Binder edits against a putative polyhydroxyalkanoic acid system protein

Target, the putative polyhydroxyalkanoic acid system protein (PHA_gran_rgn) from Hyphomicrobiales: MSKPIIIVIPHQLGRAEAGRRLKSGLAGIETTLRDKLPILEQTWTEDHLEFRIRLFGYATGGSIDVEDDAVRLLVQLPWPLAVLASKATALIQKQGRTMLEKK

Starting binder, a 79-residue minibinder: NEKQKEEEKKVIKEAVKVVEKQLEKQFKIAKEIMKKNKGDPDGPLMAVIVLVKGIIKAIATGMAIILKRFEEIRKKYNQ

Modelled complex:
């Protein structure tokens, strides 16, 4: 059983503004990366984005949750790369101490 | 088909290393964005957008390697 990659990035914009900017910034990602990253679907519901990706016959996906003071990114790994979830978590913890840490 | 399985295992290990390096690069890029945009409320969101694109791209690269090599291996042993 594989774990997803989970990344939490703090912000100070509030949920509504962060959501608006993310929706705008991620708009067109499907058309921009189509040749290399055929994203099958993007669905925004309130402060939650779900997306699916078709990668050469494999399907995977993820989500973005927009909170008042943080954005929570979750990306699922397709089966052959599932071992990376634990390695990615370690990399995030290493980078997160300098990037995501707040007191 | 033991040879085939061994070659496929090797391909997966190689692809995992490539993806791991690309993920590390994307995390460093996001960190630099936060650093360059310190005090800018948009900095965190720019980092999120870069990470989404970068992680998906890294996964696509790894899967492309795996599937291309698996197809080559399959033709080798099934013809």
């Amino acid at each position: 059983m594989s774990k997803p990659i989970i990344i939490v990035i703090p912000h100070q914009l509030g949920r509504a503004e962060a959501g608006r900017r993310l929706k705008s910034g991620l708009a067109g990602i499907e058309t921009t990366l189509r040749d290399k990253l055929p994203i099958l679907e993007q669905t925004w519901t309130e402060d939650h984005l779900e997306f699916r990706i078709r990668l050469f016959g494999y399907a995977t996906g993820g989500s973005i949750d927009v909170e008042d003071d943080a954005v929570r990114l979750l990306v699922q790994l397709p089966w052959p790369l599932a071992v990376l979830a634990s390695k990615a978590t370690a990399l995030i913890q290493k980078q997160g101490r300098t990037m995501l840490e707040k007191k | 088909n033991e040879k085939q399985k061994e070659e496929e295992k090797k391909v997966i290990k190689e692809a995992v290393k490539v993806v791991e390096k690309q993920l590390e690069k994307q995390f460093k890029i996001a960190k630099e964005i936060m650093k360059k945009n310190k005090g800018d409320p948009d900095g965190p969101l720019m980092a999120v957008i870069v990470l989404v694109k970068g992680i998906i791209k890294a996964i696509a690269t790894g899967m492309a390697i795996i599937l291309k090599r698996f197809e080559e291996i399959r033709k080798k042993y099934n013809q």

The target site is largely hydrophobic, with strand residues such as Ile7, Ile9 and Leu73 flanked by helices bearing Arg21, Leu22, Ile92 and Gln95. The binder's second helix supplies most contacts, helped by its first. All structures and effects on binding here are computational predictions, not measurements. Each design is made from, and compared with, the working design, the best so far.

Design 1. Q: Is F27W/A60W predicted to bind better, worse or about the same? A: Worse. Binder Phe27 lies against target Ile7, Leu91, Ile92 and Gln95, and Ala60 against target Leu37. With tryptophan at both positions, no reliable bound arrangement emerges. Crowding is plausible, but either edit could be responsible.

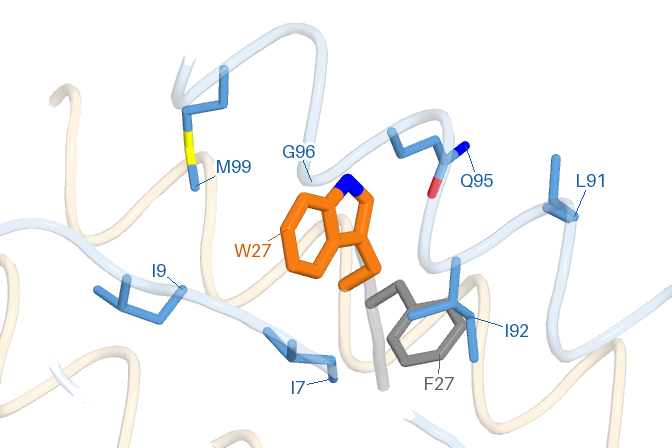
F27W near target Ile7, Ile92 and Gln95, with the old side chain gray, the new one orange and target residues blue. These views use one predicted model apiece and draw its polar contacts as dashes; only those that persist from model to model count as bonds in the text.

Design 2. Q: Is the computed effect of L45D/I56L on affinity positive, negative or null? A: Strongly negative. Binder Leu45 nestles among target Leu13, Ala18, Arg21 and Leu22, while Ile56 meets target Leu37 and Ile53. The variant cannot be placed with confidence. Burying a charge in that greasy patch probably costs more than swapping isoleucine for leucine.

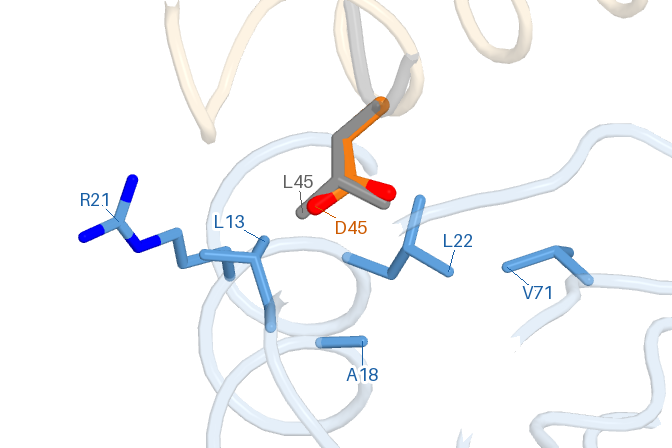
L45D, overlaid on the earlier pose, with target Leu13, Ala18, Arg21 and Leu22.

Design 3. Q: If we introduce F27L/F70W, should we expect the binder to improve? A: Yes, improvement is expected. Binder Leu27 keeps target Ile7 and trades phenylalanine's other partners for Gly96 and Met99. Binder Phe70 has no consistent partner, whereas Trp70 reaches target Trp79 and Pro80, surfaces well suited to a broad ring. Either edit may help, and both enter the working design.

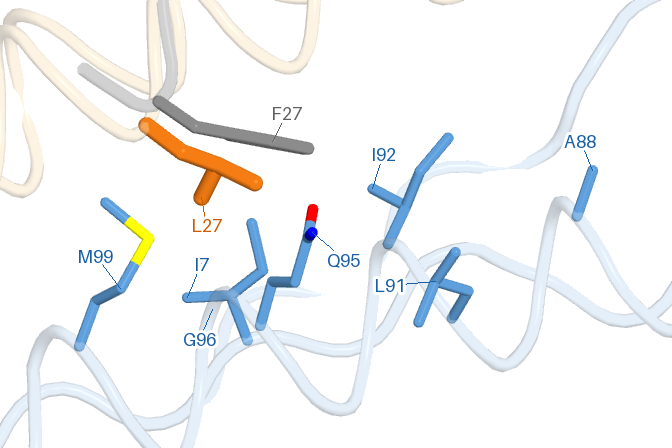
F27L with target Ile7, Gln95, Gly96 and Met99.

Design 4. Q: True or false: L51Y/L67W is predicted to favor binding. A: False; it is predicted to disfavor binding sharply. Binder Leu51 touches target Ile7 and Ile9, but Tyr51 keeps only Ile7. Trp67 simply inherits leucine's partners, target Phe56 and Tyr58. Binder Met34 also loses target Ile9 and Pro10, suggesting that the added bulk disturbs the fit.

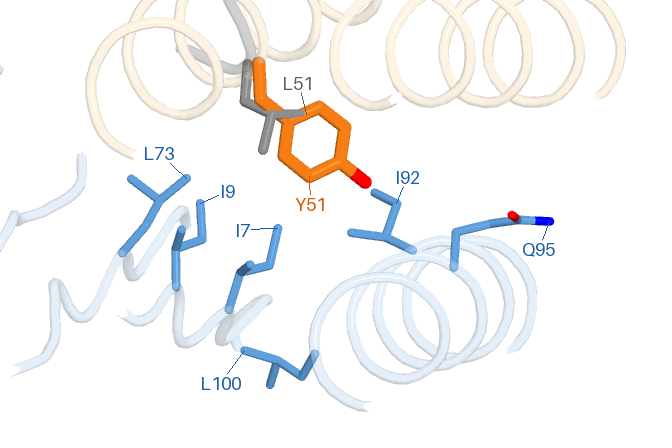
L51Y with target Ile7, Ile9 and Leu73.

Design 5. Q: How would you tag the predicted binding of E24H/P44I: better, worse or tie? A: Better. Binder Glu24 only grazes target Gln95, whereas His24 rests against it and forms a hydrogen bond. Ile44 keeps target His11 but gives up proline's contact with Pro10. The hydrogen bond is the likelier benefit, though it is not tested alone. Both edits carry forward.

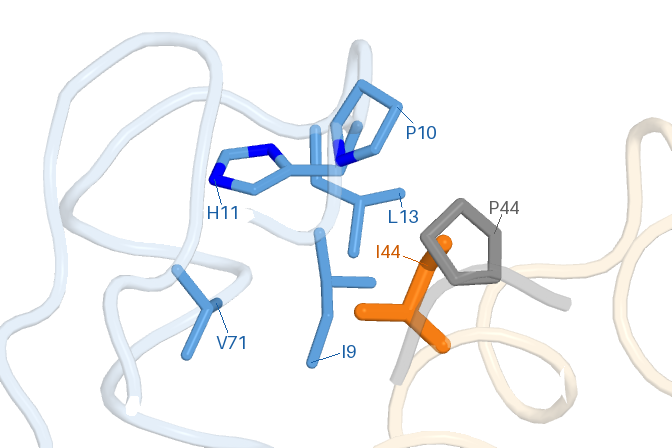
P44I with target Pro10, His11 and Leu13.

Design 6. Q: Does A30N/L45Q/M63R have a positive, negative or null effect on modelled affinity? A: Strongly negative. Binder Ala30 hardly reaches target Leu100, but Leu45 covers target Leu22 and Gly25, and Met63 sits among target Phe56, Tyr58 and Pro78 through Leu81. No dependable pose remains, probably because polar groups replace hydrophobic anchors.

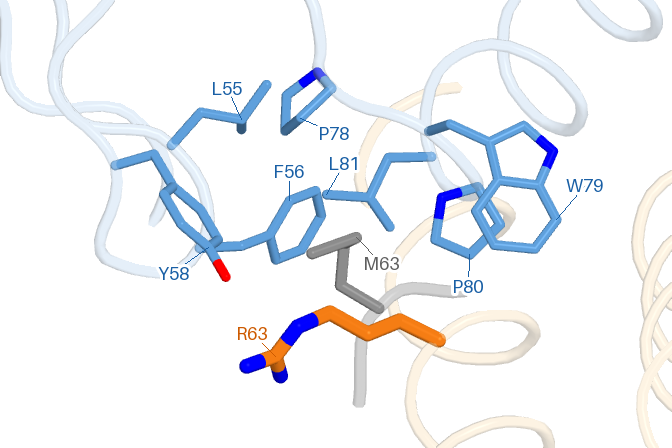
M63R with target Phe56, Tyr58, Pro78 and Leu81.

Design 7. Q: Should we expect tighter binding from L51Q/A64G? A: No, expect a steep decline. Binder Leu51 contacts target Ile9, and Ala64 contacts target Phe56; the variant's placement is uncertain. Glutamine brings an amide to a nonpolar surface, while glycine removes a methyl group and can loosen a helix. Either could contribute.

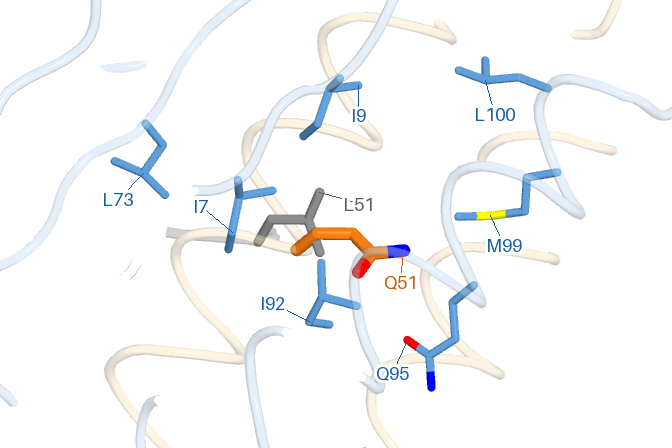
L51Q with target Ile7, Ile9 and Leu73.

Design 8. Q: True or false: E2K/V52Y would strengthen predicted binding. A: False; predicted binding is far weaker. Binder position 2 has no stable target contact before or after. Binder Val52 touches target Leu73, but the pose shifts and Tyr52 finds no lasting partner. The contacts do not reveal why the binder moves.

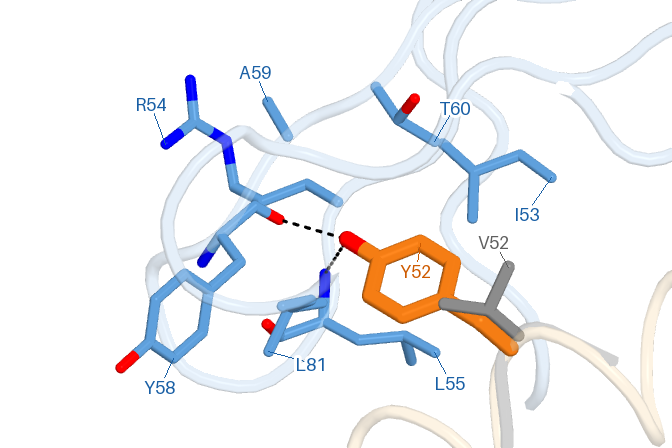
V52Y, with the old binder overlaid on the new pose, near target Ile53, Leu55 and Tyr58.

Design 9. Q: Is the prediction for V52Y/L67N better, worse or a tie? A: A tie. Here binder Tyr52 leaves valine's partner, target Leu73, for Leu26, Ile29, Ile39, Phe51 and Ile64, and hydrogen-bonds to target Gln42. Tyrosine can therefore fit. Binder Asn67 keeps target Phe56 but loses Tyr58, so gains and losses may cancel. The working design is unchanged.

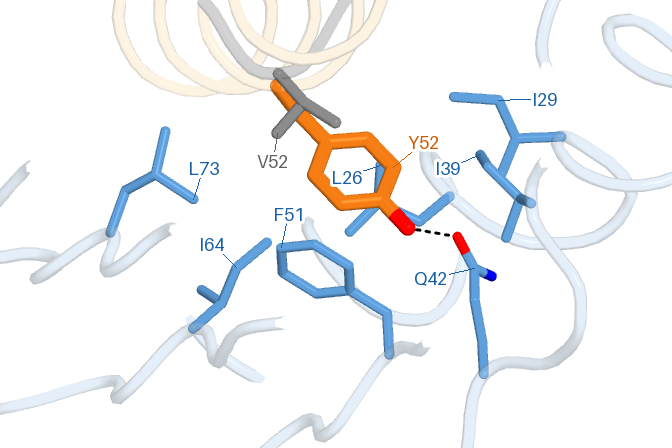
V52Y with target Leu26, Ile29, Gln42 and Phe51.

Design 10. Q: Is the expected effect of I44P/V52Y/L67N on affinity positive, negative or null? A: Positive. Binder Pro44 touches target Pro10 as well as His11. Tyr52 again fills the hydrophobic pocket around target Leu26 and Phe51 and bonds to Gln42, while Asn67 retains target Phe56. Only Pro44 separates this from design 9, so proline helps in this setting, perhaps by bracing the start of the second helix. All three edits join the working design.

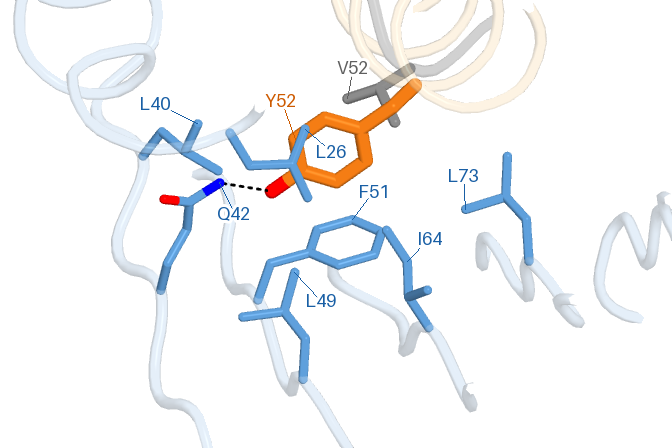
V52Y with target Leu26, Gln42, Leu49 and Phe51.

Design 11. Q: With P41L/D42W/L45R, is an improvement expected? A: No, expect a decline. Binder Leu41 keeps target Leu13 and adds a backbone hydrogen bond to target Arg21, and Arg45 bonds to that residue's backbone. However, Trp42 forfeits aspartate's salt bridge to Arg21, and Arg45 loses leucine's contacts with target Leu13 and Ala18. The new bonds apparently cannot compensate.

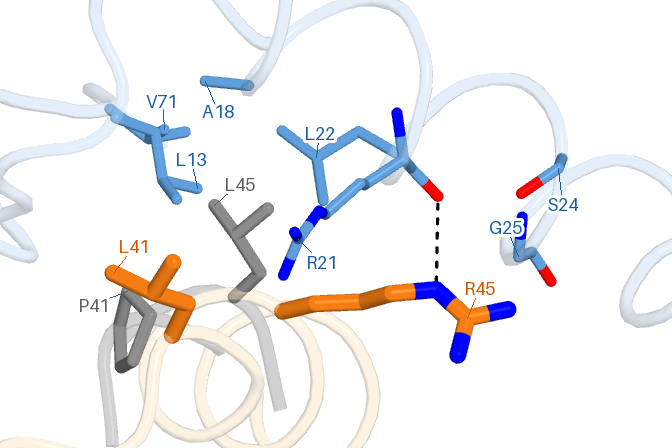
L45R and P41L with target Leu13, Ala18 and Arg21.

Design 12. Q: True or false: P41W/L51I/A60M should favor binding in the model. A: False; it is predicted to disfavor binding. Binder Trp41 adds target Arg21 to Leu13, Ile51 adds target Leu73 to Ile7 and Ile9, and Met60 reaches target Lys36 and Leu55, where alanine makes little contact. Elsewhere, binder Ile12 and Pro44 lose target Pro80 and Pro10, respectively. Local gains may come at the expense of overall fit.

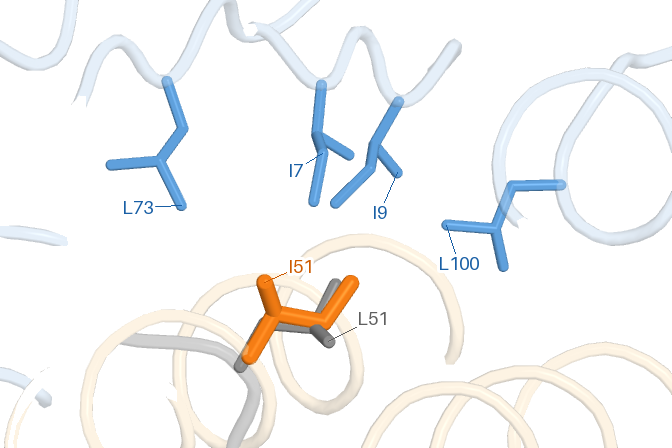
L51I with target Ile7, Ile9 and Leu73.

Design 13. Q: Which tag fits the computed binding of K13E/E20L: better, worse or tie? A: Tie. Binder position 13 touches target Leu84 with either charge, and position 20 touches target Ala88 and Ile92 as glutamate or leucine. These contacts probably depend mainly on side-chain carbons. Neither edit is kept.

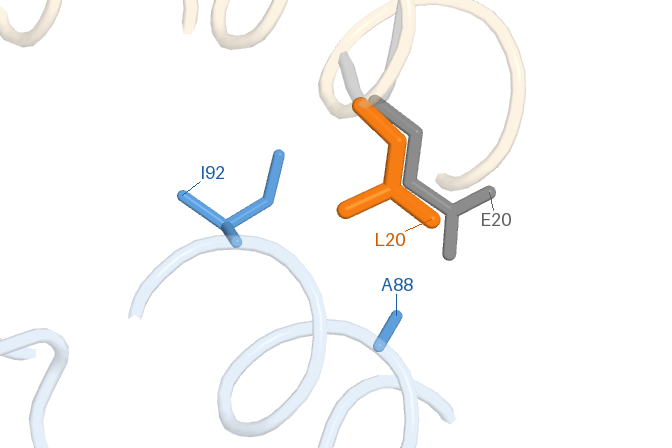
E20L with target Ala88 and Ile92.

Design 14. Q: Is H24E/L45D positive, negative or null for predicted affinity? A: Strongly negative. The edits remove binder His24, which touches target Ile92 and bonds to Gln95, and Leu45, which covers target Leu13, Ala18 and Arg21. No trustworthy pose results. The starting binder docks with Glu24, so Asp45, shared with design 2, is the stronger suspect.

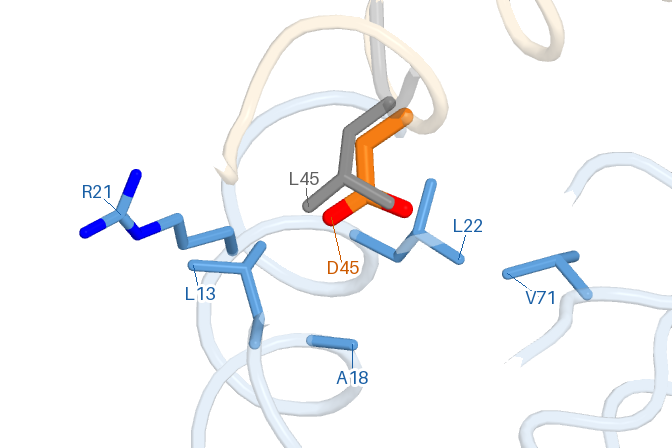
L45D, superimposed on the earlier pose, with target Leu13, Ala18 and Arg21.

Design 15. Q: If we make P41L/L51F, should we expect stronger binding? A: No, expect a decline. Binder Leu41 touches target Leu13 just as proline does. Phe51 keeps target Ile7 and gains Leu73 but, like tyrosine, loses Ile9. A ring may fit poorly here, or the binder's loop may need proline's rigidity.

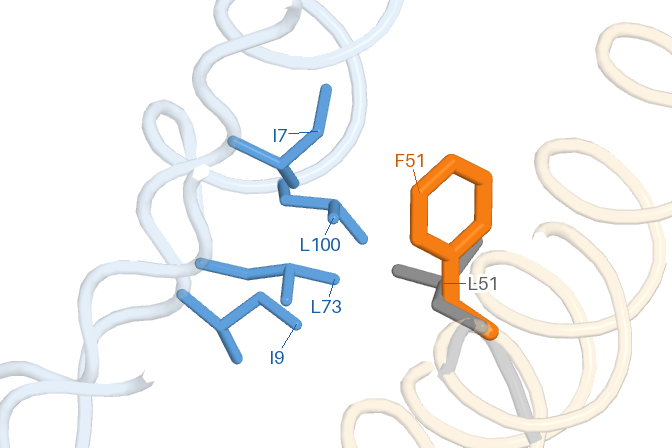
L51F with target Ile7, Ile9 and Leu73.

Design 16. Q: True or false: L23V/P44T is expected to favor binding. A: False; it is expected to disfavor binding heavily. Binder Leu23 meets target Ile92, and Pro44 meets target Pro10 and His11. The variant has no convincing bound position. Valine is shorter and less suited to helices, and threonine lacks proline's ring, but their effects cannot be separated.

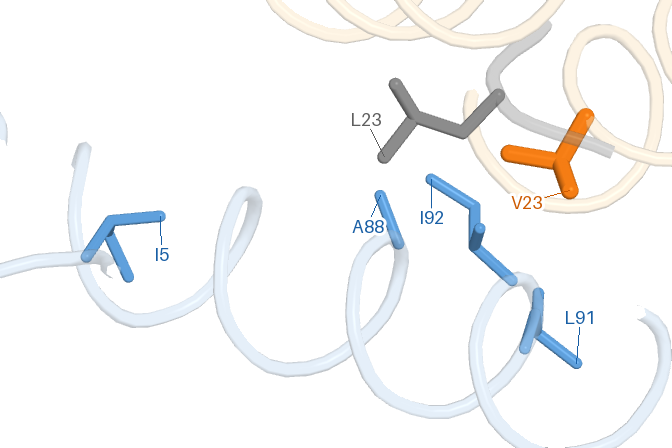
L23V with target Ala88, Leu91 and Ile92.

Design 17. Q: Does P44A/I59Q earn a predicted better, worse or tie? A: Worse. Binder Ala44 keeps target His11 but loses Pro10, and Gln59 keeps target Leu77 but loses isoleucine's contact with Pro78. The binder's first helix also sheds contacts with target Leu84 and Ala88. Reduced hydrophobic packing is a plausible cause.

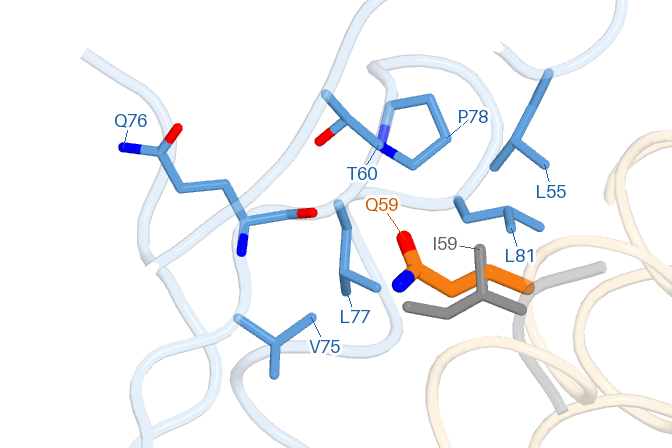
I59Q with target Leu55, Leu77 and Pro78.

The overall best is design 10, which carries E24H/F27L/V52Y/L67N/F70W relative to the start. It is predicted to bind far better than the starting binder, with a confidently modelled interface.

Final sequence: NEKQKEEEKKVIKEAVKVVEKQLHKQLKIAKEIMKKNKGDPDGPLMAVIVLYKGIIKAIATGMAIINKRWEEIRKKYNQ

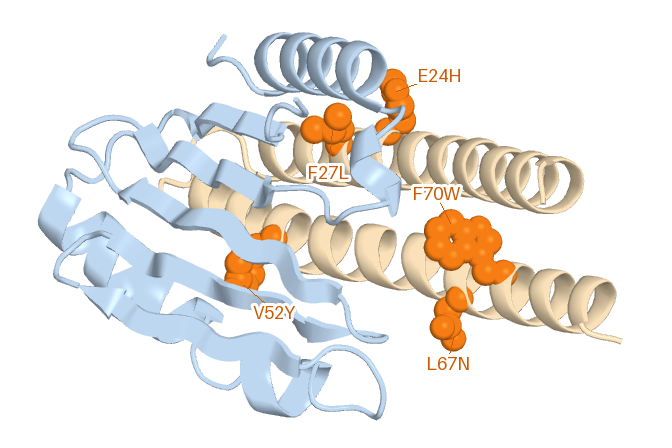
The final complex, with the target pale blue, the binder pale orange and side chains that differ from the start as orange spheres.

For this target, the predictions favor a hydrophobic stripe along the binder's second helix. Leu45 covers target Leu13 and Ala18, Val48 and Ile49 meet target Leu22, Leu51 fits target Ile7 and Ile9, and Ile59 and Met63 engage the loop around target Pro78. Proline is preferred over isoleucine at binder position 44, beside target Pro10. Large aromatics have room at binder position 52, in the target's Leu26 and Phe51 pocket, and at 70, against target Trp79. On the first helix, leucines at 23 and 27 meet target Ile92 and Met99, respectively.

The favored polar contacts are specific: binder His24 with target Gln95, Tyr52 with target Gln42, and Asp42 with target Arg21. The predictions argue against charged or polar residues at binder position 45 and against replacing Leu51 or Pro41, and more tentatively against polar residues at 59 and 63. Because edits come in combination, most of these preferences remain inferences.